Student: How does a small helical binder grip a surface where greasy side chains mix with polar groups that must give up water on contact? The target is a leucine-rich repeat (LRR) protein from the FCB group, possibly a single domain of it.

Its sequence is: MRNKLLILSCFLSISFWAQNTYVPDDNFEQALIDLGYDNVLDDYVLTSNITNVTSLQISNKGIQDLTGIESFTSLQQLFYIIMY

The starting 72-residue minibinder is: DPTTIIIATQIITIITAIATTLILDIVEEYREKVKEKGKPDEEDEEEAQRKINETIKTALNLIRAIKKAAAA

Co-folded model of the target and the binder:
Amino acid sequence: MRNKLLILSCFLSISFWAQNTYVPDDNFEQALIDLGYDNVLDDYVLTSNITNVTSLQISNKGIQDLTGIESFTSLQQLFYIIMY
Amino acid sequence: DPTTIIIATQIITIITAIATTLILDIVEEYREKVKEKGKPDEEDEEEAQRKINETIKTALNLIRAIKKAAAA
């Protein structure tokens, strides 16, 4: 019985992560909110909001952890560096 | 298959961590050049942007292949 509960718990967690992308850097998540891809700082963004994004402008946002970028599967350009 | 999904997720996590580290190293290298020159240089910025774009494209291509294999 415990093994079935553990398997179900792992499945529920995997299903959540299939729909939501973990974005632990608050500056990265705030940048996504500013661009209209997310609406709350809760360390997650809907994967469907970002999977079709082809260009991401996140220069000069103070982002130190790009975890979550793995779900931008259509991304062609990442603007992460400022001119100055 | 839950086991396959767990393994794929771990591999994707590792790839993401490596890509993040590589991108941050590129940014630090660029910032050191700006400090040495005393001003931003457009050619240095374009080179850093190319390296970042190549790194992210490589990582995402691999991640897409892993997700496709895990879904099969």
């Amino acid at each position: 019985m415990r093994n079935k509960l553990l398997i179900l718990s792992c499945f529920l967690s995997i299903s959540f992560w299939a729909q939501n992308t973990y974005v632990p850097d608050d500056n990265f998540e705030q940048a996504l909110i500013d661009l209209g891809y997310d609406n709350v700082l809760d360390d997650y963004v809907l994967t469907s909001n970002i999977t079709n994004v082809t260009s991401l402008q996140i220069s000069n946002k103070g982002i130190q952890d790009l975890t979550g970028i793995e779900s931008f599967t259509s991304l062609q350009q990442l603007f992460y560096i400022i001119m100055y | 298959d839950p086991t396959t999904i767990i393994i794929a997720t771990q591999i994707i996590t590792i790839i993401t961590a490596i890509a993040t580290t590589l991108i941050l190293d590129i940014v630090e290298e660029y910032r050191e050049k700006v400090k040495e020159k005393g001003k931003p240089d457009e050619e240095d910025e374009e080179e850093a942007q190319r390296k970042i774009n190549e790194t992210i494209k490589t990582a995402l291509n691999l991640i897409r292949a892993i997700k496709k294999a895990a879904a099969a």

Tutor: It needs to match the shape and replace the hydrogen bonds that water supplies. All structures and outcomes here are computed rather than measured, so any effect on binding is a prediction.

Student: What does p.Leu24Lys do in the binder's first helix?

Tutor: Leu24 has no assignable partner, because the starting design has no reliable placement on the target. The mutant ranks about the same. It is equally unplaced, and the start remains our baseline, the best design so far.

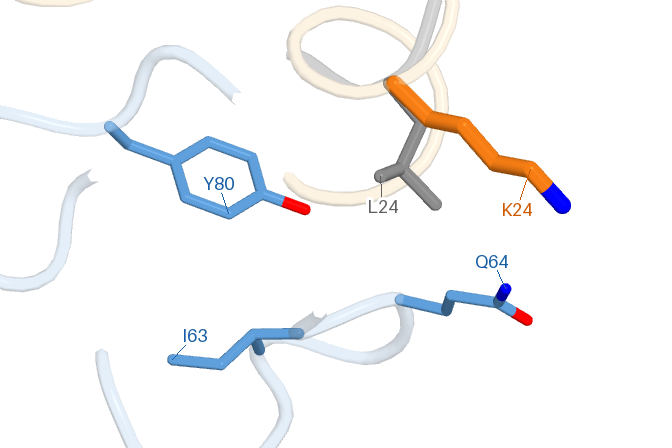
Substitution p.Leu24Lys, with the old side chain gray, the new one orange, and target Ile63, Gln64 and Tyr80 blue. Each close-up shows one of several predicted models, with close polar atoms joined by dashes; the text counts only contacts that most of the models share.

Student: And p.Thr16Val in the first helix, with p.Lys67Arg in the second?

Tutor: Neither old residue has a defined contact. This mutant ranks higher and becomes the baseline. Val16 rests against target Glu70, while Arg67 hydrogen-bonds to that glutamate's backbone. Exchanging a hydroxyl for a methyl may ease burial, and arginine offers more hydrogen-bond donors, but their contributions cannot be separated.

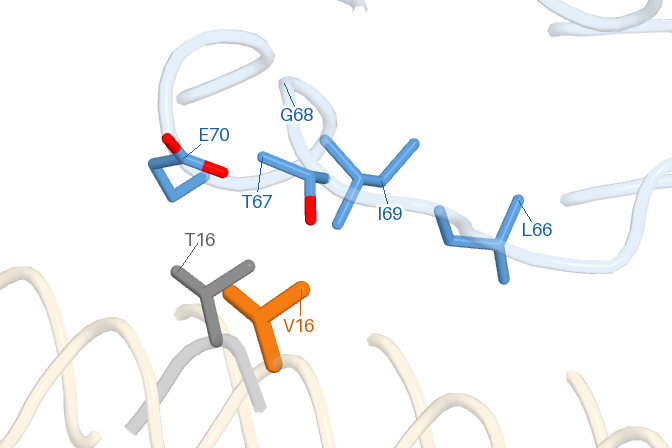
Substitution p.Thr16Val beside target Leu66, Ile69 and Glu70.

Student: What about p.Glu45Tyr and p.Asn53Phe in the second helix?

Tutor: Glu45 grazes target Ile81 and Met83; Asn53 meets target Gln77 and hydrogen-bonds to the backbone of target Leu78. The pair ranks far lower, with no dependable docking. Phenylalanine's side chain cannot supply that hydrogen bond, a plausible cause, though the tyrosine may also interfere.

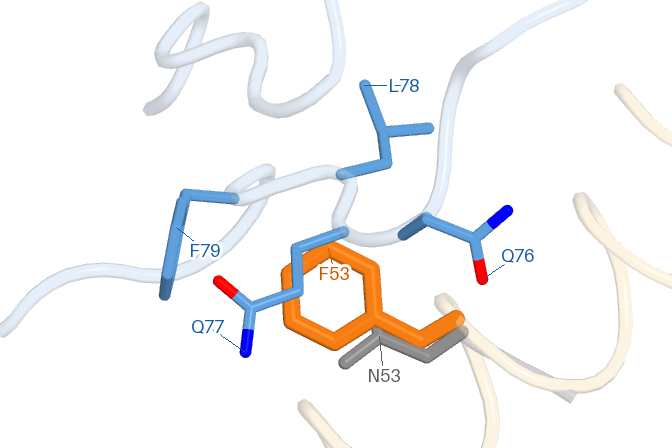
Substitution p.Asn53Phe, overlaid on the earlier pose, near target Gln77 and Leu78.

Student: How does p.Thr20Tyr fare?

Tutor: Thr20, in the first helix, lightly brushes target Gln64, Asp65 and Leu66. Tyrosine ranks far lower. The binder loses its defined position, suggesting too little room for a ring beside this target loop.

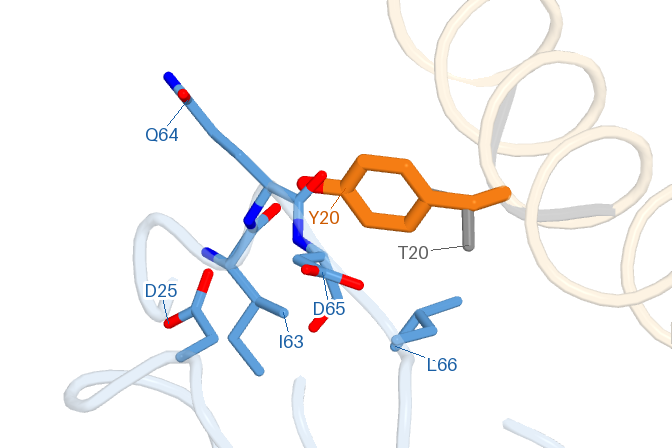
Substitution p.Thr20Tyr, overlaid on the earlier pose, near target Gln64, Asp65 and Leu66.

Student: Further along that helix, what happens with p.Val27Asn?

Tutor: Val27 lies against target Tyr80. The mutant ranks higher and is carried forward. Asn27 contacts target Ile81 and Ile82 and hydrogen-bonds to the latter's backbone, while binder Tyr30 gains contact with target Met83. Even a hydrophobic stretch has a polar backbone, and the amide probably helps by satisfying it.

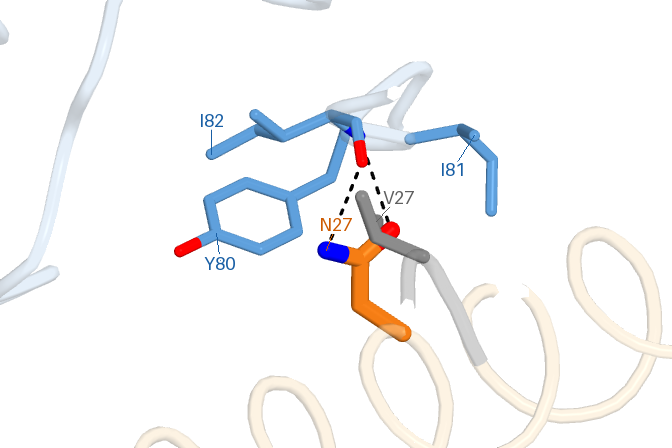
Substitution p.Val27Asn beside target Tyr80, Ile81 and Ile82.

Student: Suppose p.Leu24Lys comes with p.Asp41Ser?

Tutor: Leu24 now touches target Tyr80; Asp41, in the binder's loop, has no consistent partner. The ranking is essentially unchanged, so neither is kept. Lys24 retains the tyrosine contact and hydrogen-bonds to both side chain and backbone of target Gln64, but binder Ile23 leaves target Leu66. Gains and losses may cancel.

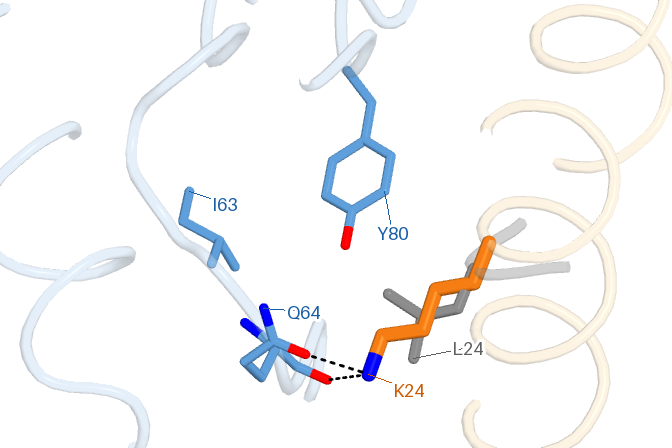
Substitution p.Leu24Lys near target Ile63, Gln64 and Tyr80.

Student: What comes of p.Asn53Ser with p.Arg67Lys?

Tutor: Asn53 and Arg67 bond to the target backbone at Leu78 and Glu70, respectively. This combination ranks lower. Ser53 preserves the asparagine's contacts, whereas Lys67 only skims the glutamate. That missing hydrogen bond is a reasonable suspect, although packing also shifts elsewhere and serine may contribute.

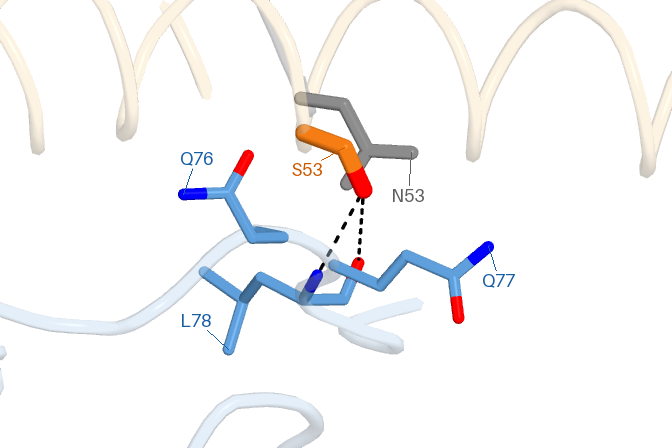
Substitution p.Asn53Ser beside target Gln76, Gln77 and Leu78.

Student: And p.Leu24Lys together with p.Arg31Lys and p.Asn53Asp?

Tutor: In the first helix, Leu24 touches target Tyr80 and Arg31 target Met83; Asn53 engages target Gln77 and Leu78. The mutant ranks far higher, and all three enter the baseline. Lys24 again bonds to target Gln64, Lys31 and Asp53 keep their predecessors' contacts, and binder Asn27 gains target Tyr80, while binder Ile23 and Ile52 lose some packing. The contacts do not explain so large a gain, especially as the same lysine bonds bring no net benefit alongside Ser41.

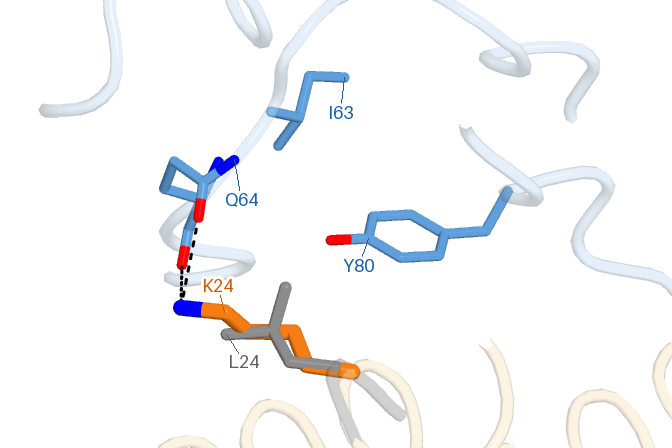
Substitution p.Leu24Lys with target Ile63, Gln64 and Tyr80.

Student: In the second helix, what do p.Ile52Thr and p.Lys57Ser do?

Tutor: Ile52 sits against target Leu78, and Lys57 against target Gln76. Together the substitutions rank far lower. Thr52 still meets the leucine, but Ser57 hardly reaches the glutamine, and binder Asn27 and Val34 lose contacts as others form. Losing lysine's long reach may matter, though this pair does not isolate it.

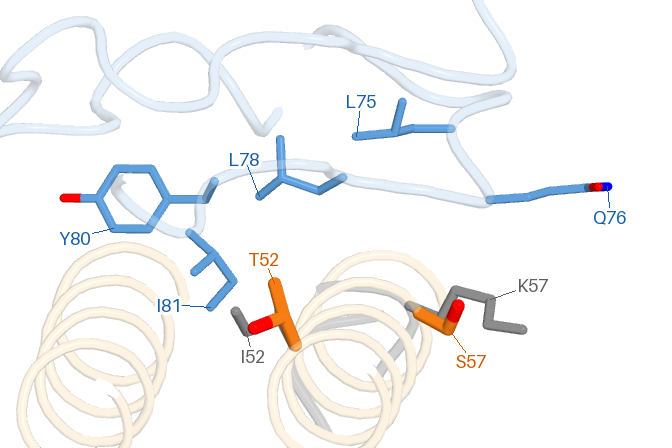
Substitutions p.Ile52Thr and p.Lys57Ser near target Gln76 and Leu78.

Student: How about p.Asn27Lys, p.Ile63Thr and p.Arg64Lys?

Tutor: Asn27 bonds to the backbone of target Ile82. In the second helix, binder Ile63 contacts target Glu70, and Arg64 bonds to the backbone of target Thr73. The result ranks far lower and has no trustworthy placement. Disturbing backbone bonds at both ends of the site may be responsible, as may the lost isoleucine.

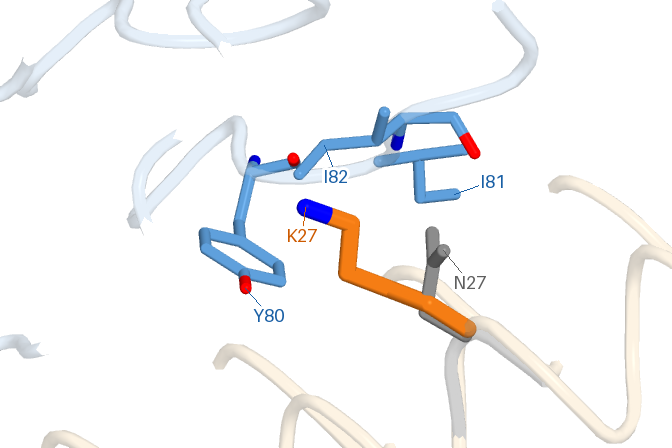
Substitution p.Asn27Lys, overlaid on the earlier pose, near target Tyr80, Ile81 and Ile82.

Student: What follows from p.Ile12Tyr, p.Lys31Thr and p.Ile63Gln?

Tutor: Binder Ile12 and Ile63, one on each helix, both touch target Glu70; Lys31 touches target Met83. This mutant ranks far lower. No convincing complex emerges, so blame is uncertain, but a bulky ring and a polar amide may fit the glutamate's carbon chain less well than isoleucines do.

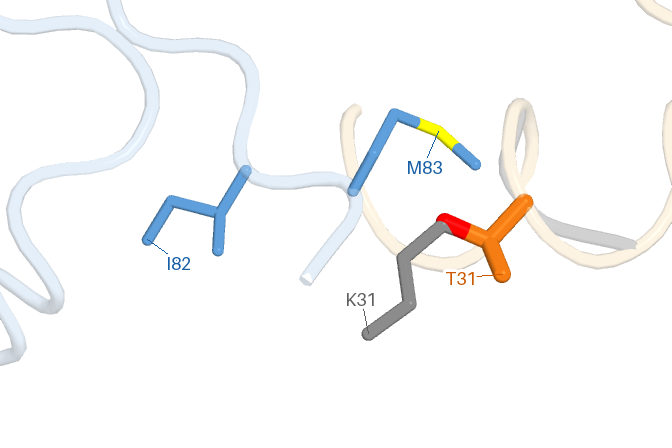
Substitution p.Lys31Thr, overlaid on the earlier pose, near target Ile82 and Met83.

Student: What if two residues trade places, as in p.Ile12Val with p.Val16Ile?

Tutor: Both old residues contact target Glu70, and Val16 also meets target Ile69. The swap ranks far lower. Val12 has no steady contact, Ile16 keeps only the glutamate, and binder Arg67 loses its backbone bond. Overall composition is unchanged, so this target helix seems sensitive to where the bulk sits.

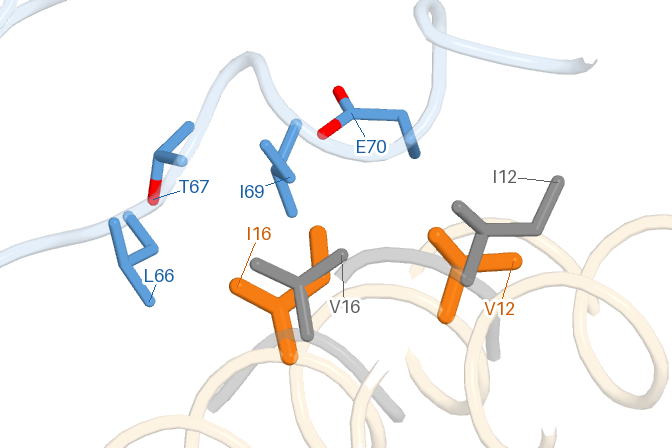
Substitutions p.Val16Ile and p.Ile12Val beside target Ile69 and Glu70.

Student: And p.Glu45Leu with p.Ile52Thr?

Tutor: Glu45 only brushes target Ile81, while Ile52 rests on target Leu78. The pair ranks higher, giving a new baseline. Leu45 nestles against target Ile81 and Met83, and Thr52 keeps its leucine contact. The first helix adjusts too: binder Ile26 gains target Ile81, and Tyr30 trades target Met83 for Ile82 and Tyr84. Leucine plausibly suits this greasy patch better than a carboxylate, though neither substitution appears alone.

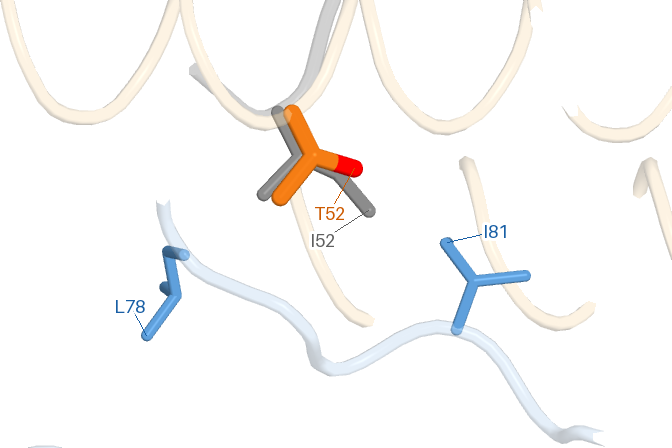
Substitution p.Ile52Thr beside target Leu78 and Ile81.

Student: What is the effect of p.Ile12His with p.Lys24Glu?

Tutor: Ile12 touches target Glu70; Lys24 bonds to target Gln64 and lies along target Tyr80. The mutant ranks far lower, without a settled binding position. Glutamate cannot donate lysine's hydrogen bonds and may repel nearby target Asp65, while histidine may pack poorly.

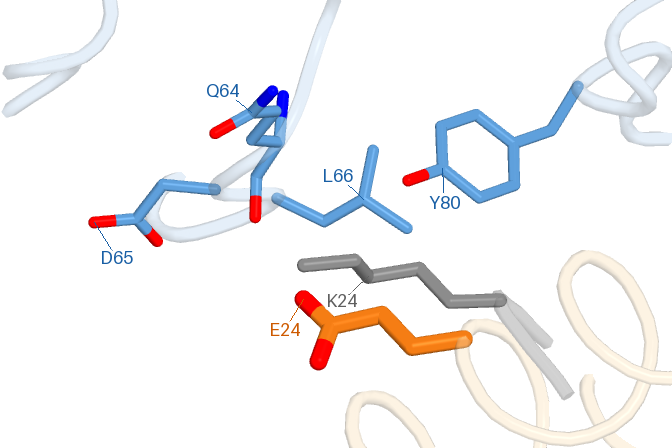
Substitution p.Lys24Glu near target Gln64, Asp65, Leu66 and Tyr80.

Student: How do p.Asn27Ile, p.Gln49Asn and p.Asp53Thr fare?

Tutor: All three old residues bond to target backbone: Asn27 at Ile82, and second-helix Gln49 and Asp53 at Leu78. Their replacement ranks far lower, and the docking becomes uncertain. Isoleucine has no polar group, and the other two alter reach or geometry, so disrupted hydrogen bonding is a likely explanation.

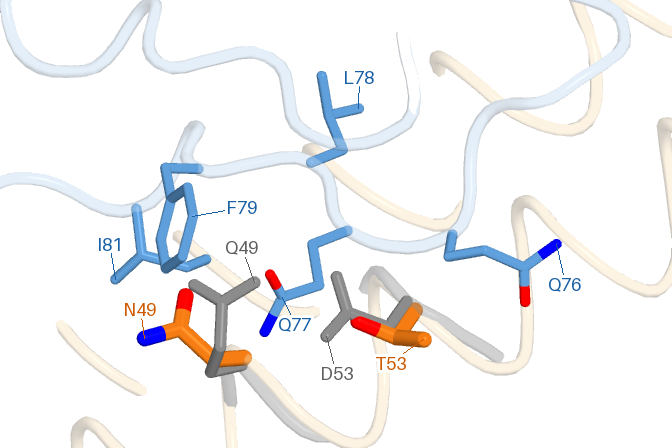
Substitutions p.Gln49Asn and p.Asp53Thr, overlaid on the earlier pose, near target Gln77, Leu78 and Phe79.

Student: What about p.Val34Thr, p.Pro40Glu and p.Leu60Met?

Tutor: First-helix Val34 and loop residue Pro40 touch target Tyr84; second-helix Leu60 touches target Glu70. This set ranks far lower. Thr34 loses steady contact and Glu40 moves to target Met83, although Met60 spreads across target Ile69, Glu70, Phe72 and Thr73. That wider contact may not repay the lost nonpolar packing around the tyrosine, or may itself disturb the fit.

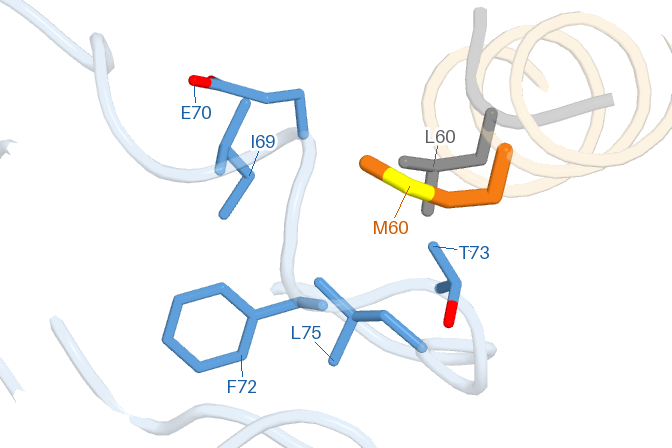
Substitution p.Leu60Met among target Ile69, Glu70, Phe72 and Thr73.

Student: And p.Asp53Glu on its own?

Tutor: Asp53 lies against target Gln77 and bonds to the backbone of target Leu78. With glutamate, the design ranks far lower. The glutamine contact survives but the bond disappears, and binder Thr20, Lys24 and Ile26 lose packing despite gains elsewhere. The charge is identical, so the extra methylene probably misplaces the polar tip along the target strand.

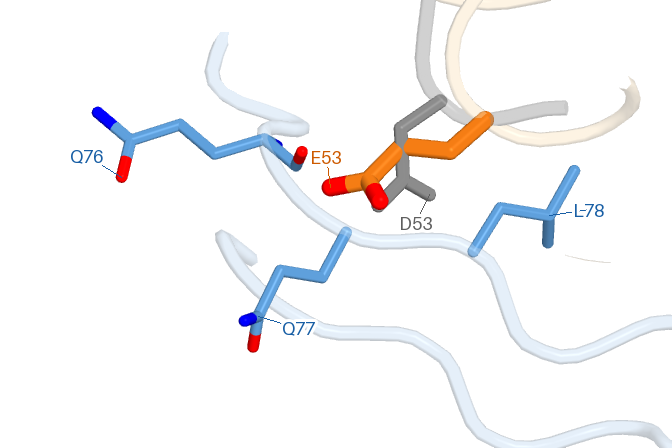
Substitution p.Asp53Glu beside target Gln76, Gln77 and Leu78.

Student: What happens with p.Tyr30Leu, p.Lys31Phe and p.Val34Ile?

Tutor: Tyr30 spans target Ile81, Ile82 and Tyr84, with Lys31 on target Ile82 and Val34 on target Tyr84. The trio ranks far lower. Leu30 keeps only target Ile81, Phe31 meets target Tyr84, and Ile34 has no steady partner. Binder Ile26 and Leu45 also lose their packing. The target's tail appears to need a matching shape as well as hydrophobicity.

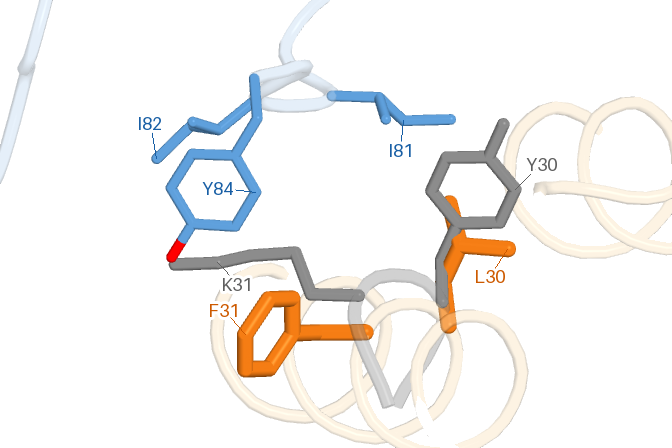
Substitutions p.Tyr30Leu and p.Lys31Phe near target Ile81, Ile82 and Tyr84.

Student: How does p.Val16Ile do with p.Pro40Asp?

Tutor: Val16 contacts target Ile69 and Glu70, and Pro40 target Tyr84. Against the baseline, this ranks far lower. Ile16 again loses target Ile69, Asp40 finds no stable partner, and binder Tyr30 parts from the target tyrosine. Extra bulk at position 16, a more flexible and charged loop, or both could be responsible.

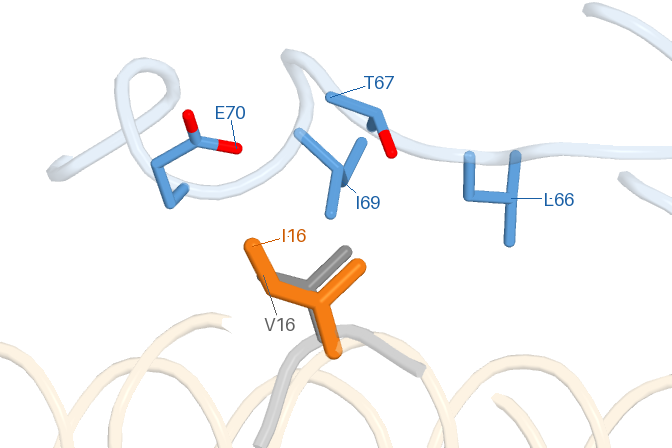
Substitution p.Val16Ile near target Leu66, Thr67, Ile69 and Glu70.

Student: Where does that leave the design?

Tutor: The overall best carries p.Thr16Val, p.Leu24Lys, p.Val27Asn, p.Arg31Lys, p.Glu45Leu, p.Ile52Thr, p.Asn53Asp and p.Lys67Arg. It ranks far higher than the start and has a confidently predicted interface.

Its sequence is: DPTTIIIATQIITIIVAIATTLIKDINEEYKEKVKEKGKPDEEDLEEAQRKTDETIKTALNLIRAIRKAAAA

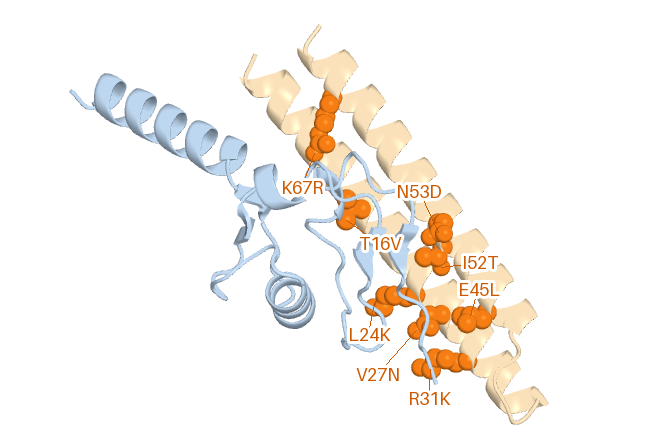
The whole final complex, with the target pale blue, the binder pale orange, and side chains that differ from the start as orange spheres.

Student: So what does this target want from a binder?

Tutor: The predictions favor polar side chains that reach the target's backbone: binder Lys24 to target Gln64, Asn27 to target Ile82, Gln49 and Asp53 to target Leu78, Arg64 to target Thr73, and Arg67 to target Glu70. Single substitutions support asparagine over valine at 27 and aspartate over glutamate at 53; the rest comes from combinations.

They also favor closely fitted packing. Binder Ile12, Val16, Leu60 and Ile63 surround the target helix at Glu70, binder Lys57 reaches target Gln76, and binder Ile26, Tyr30, Val34, Pro40 and Leu45 enclose the target's hydrophobic tail.

They argue against a large ring at binder position 20 and a longer side chain at 53. Less certainly, they disfavor isoleucine at 16, acids at 24 or 40, serine at 57 and lysine at 67. Even between chemically similar residues, predicted binding here depends on length and shape.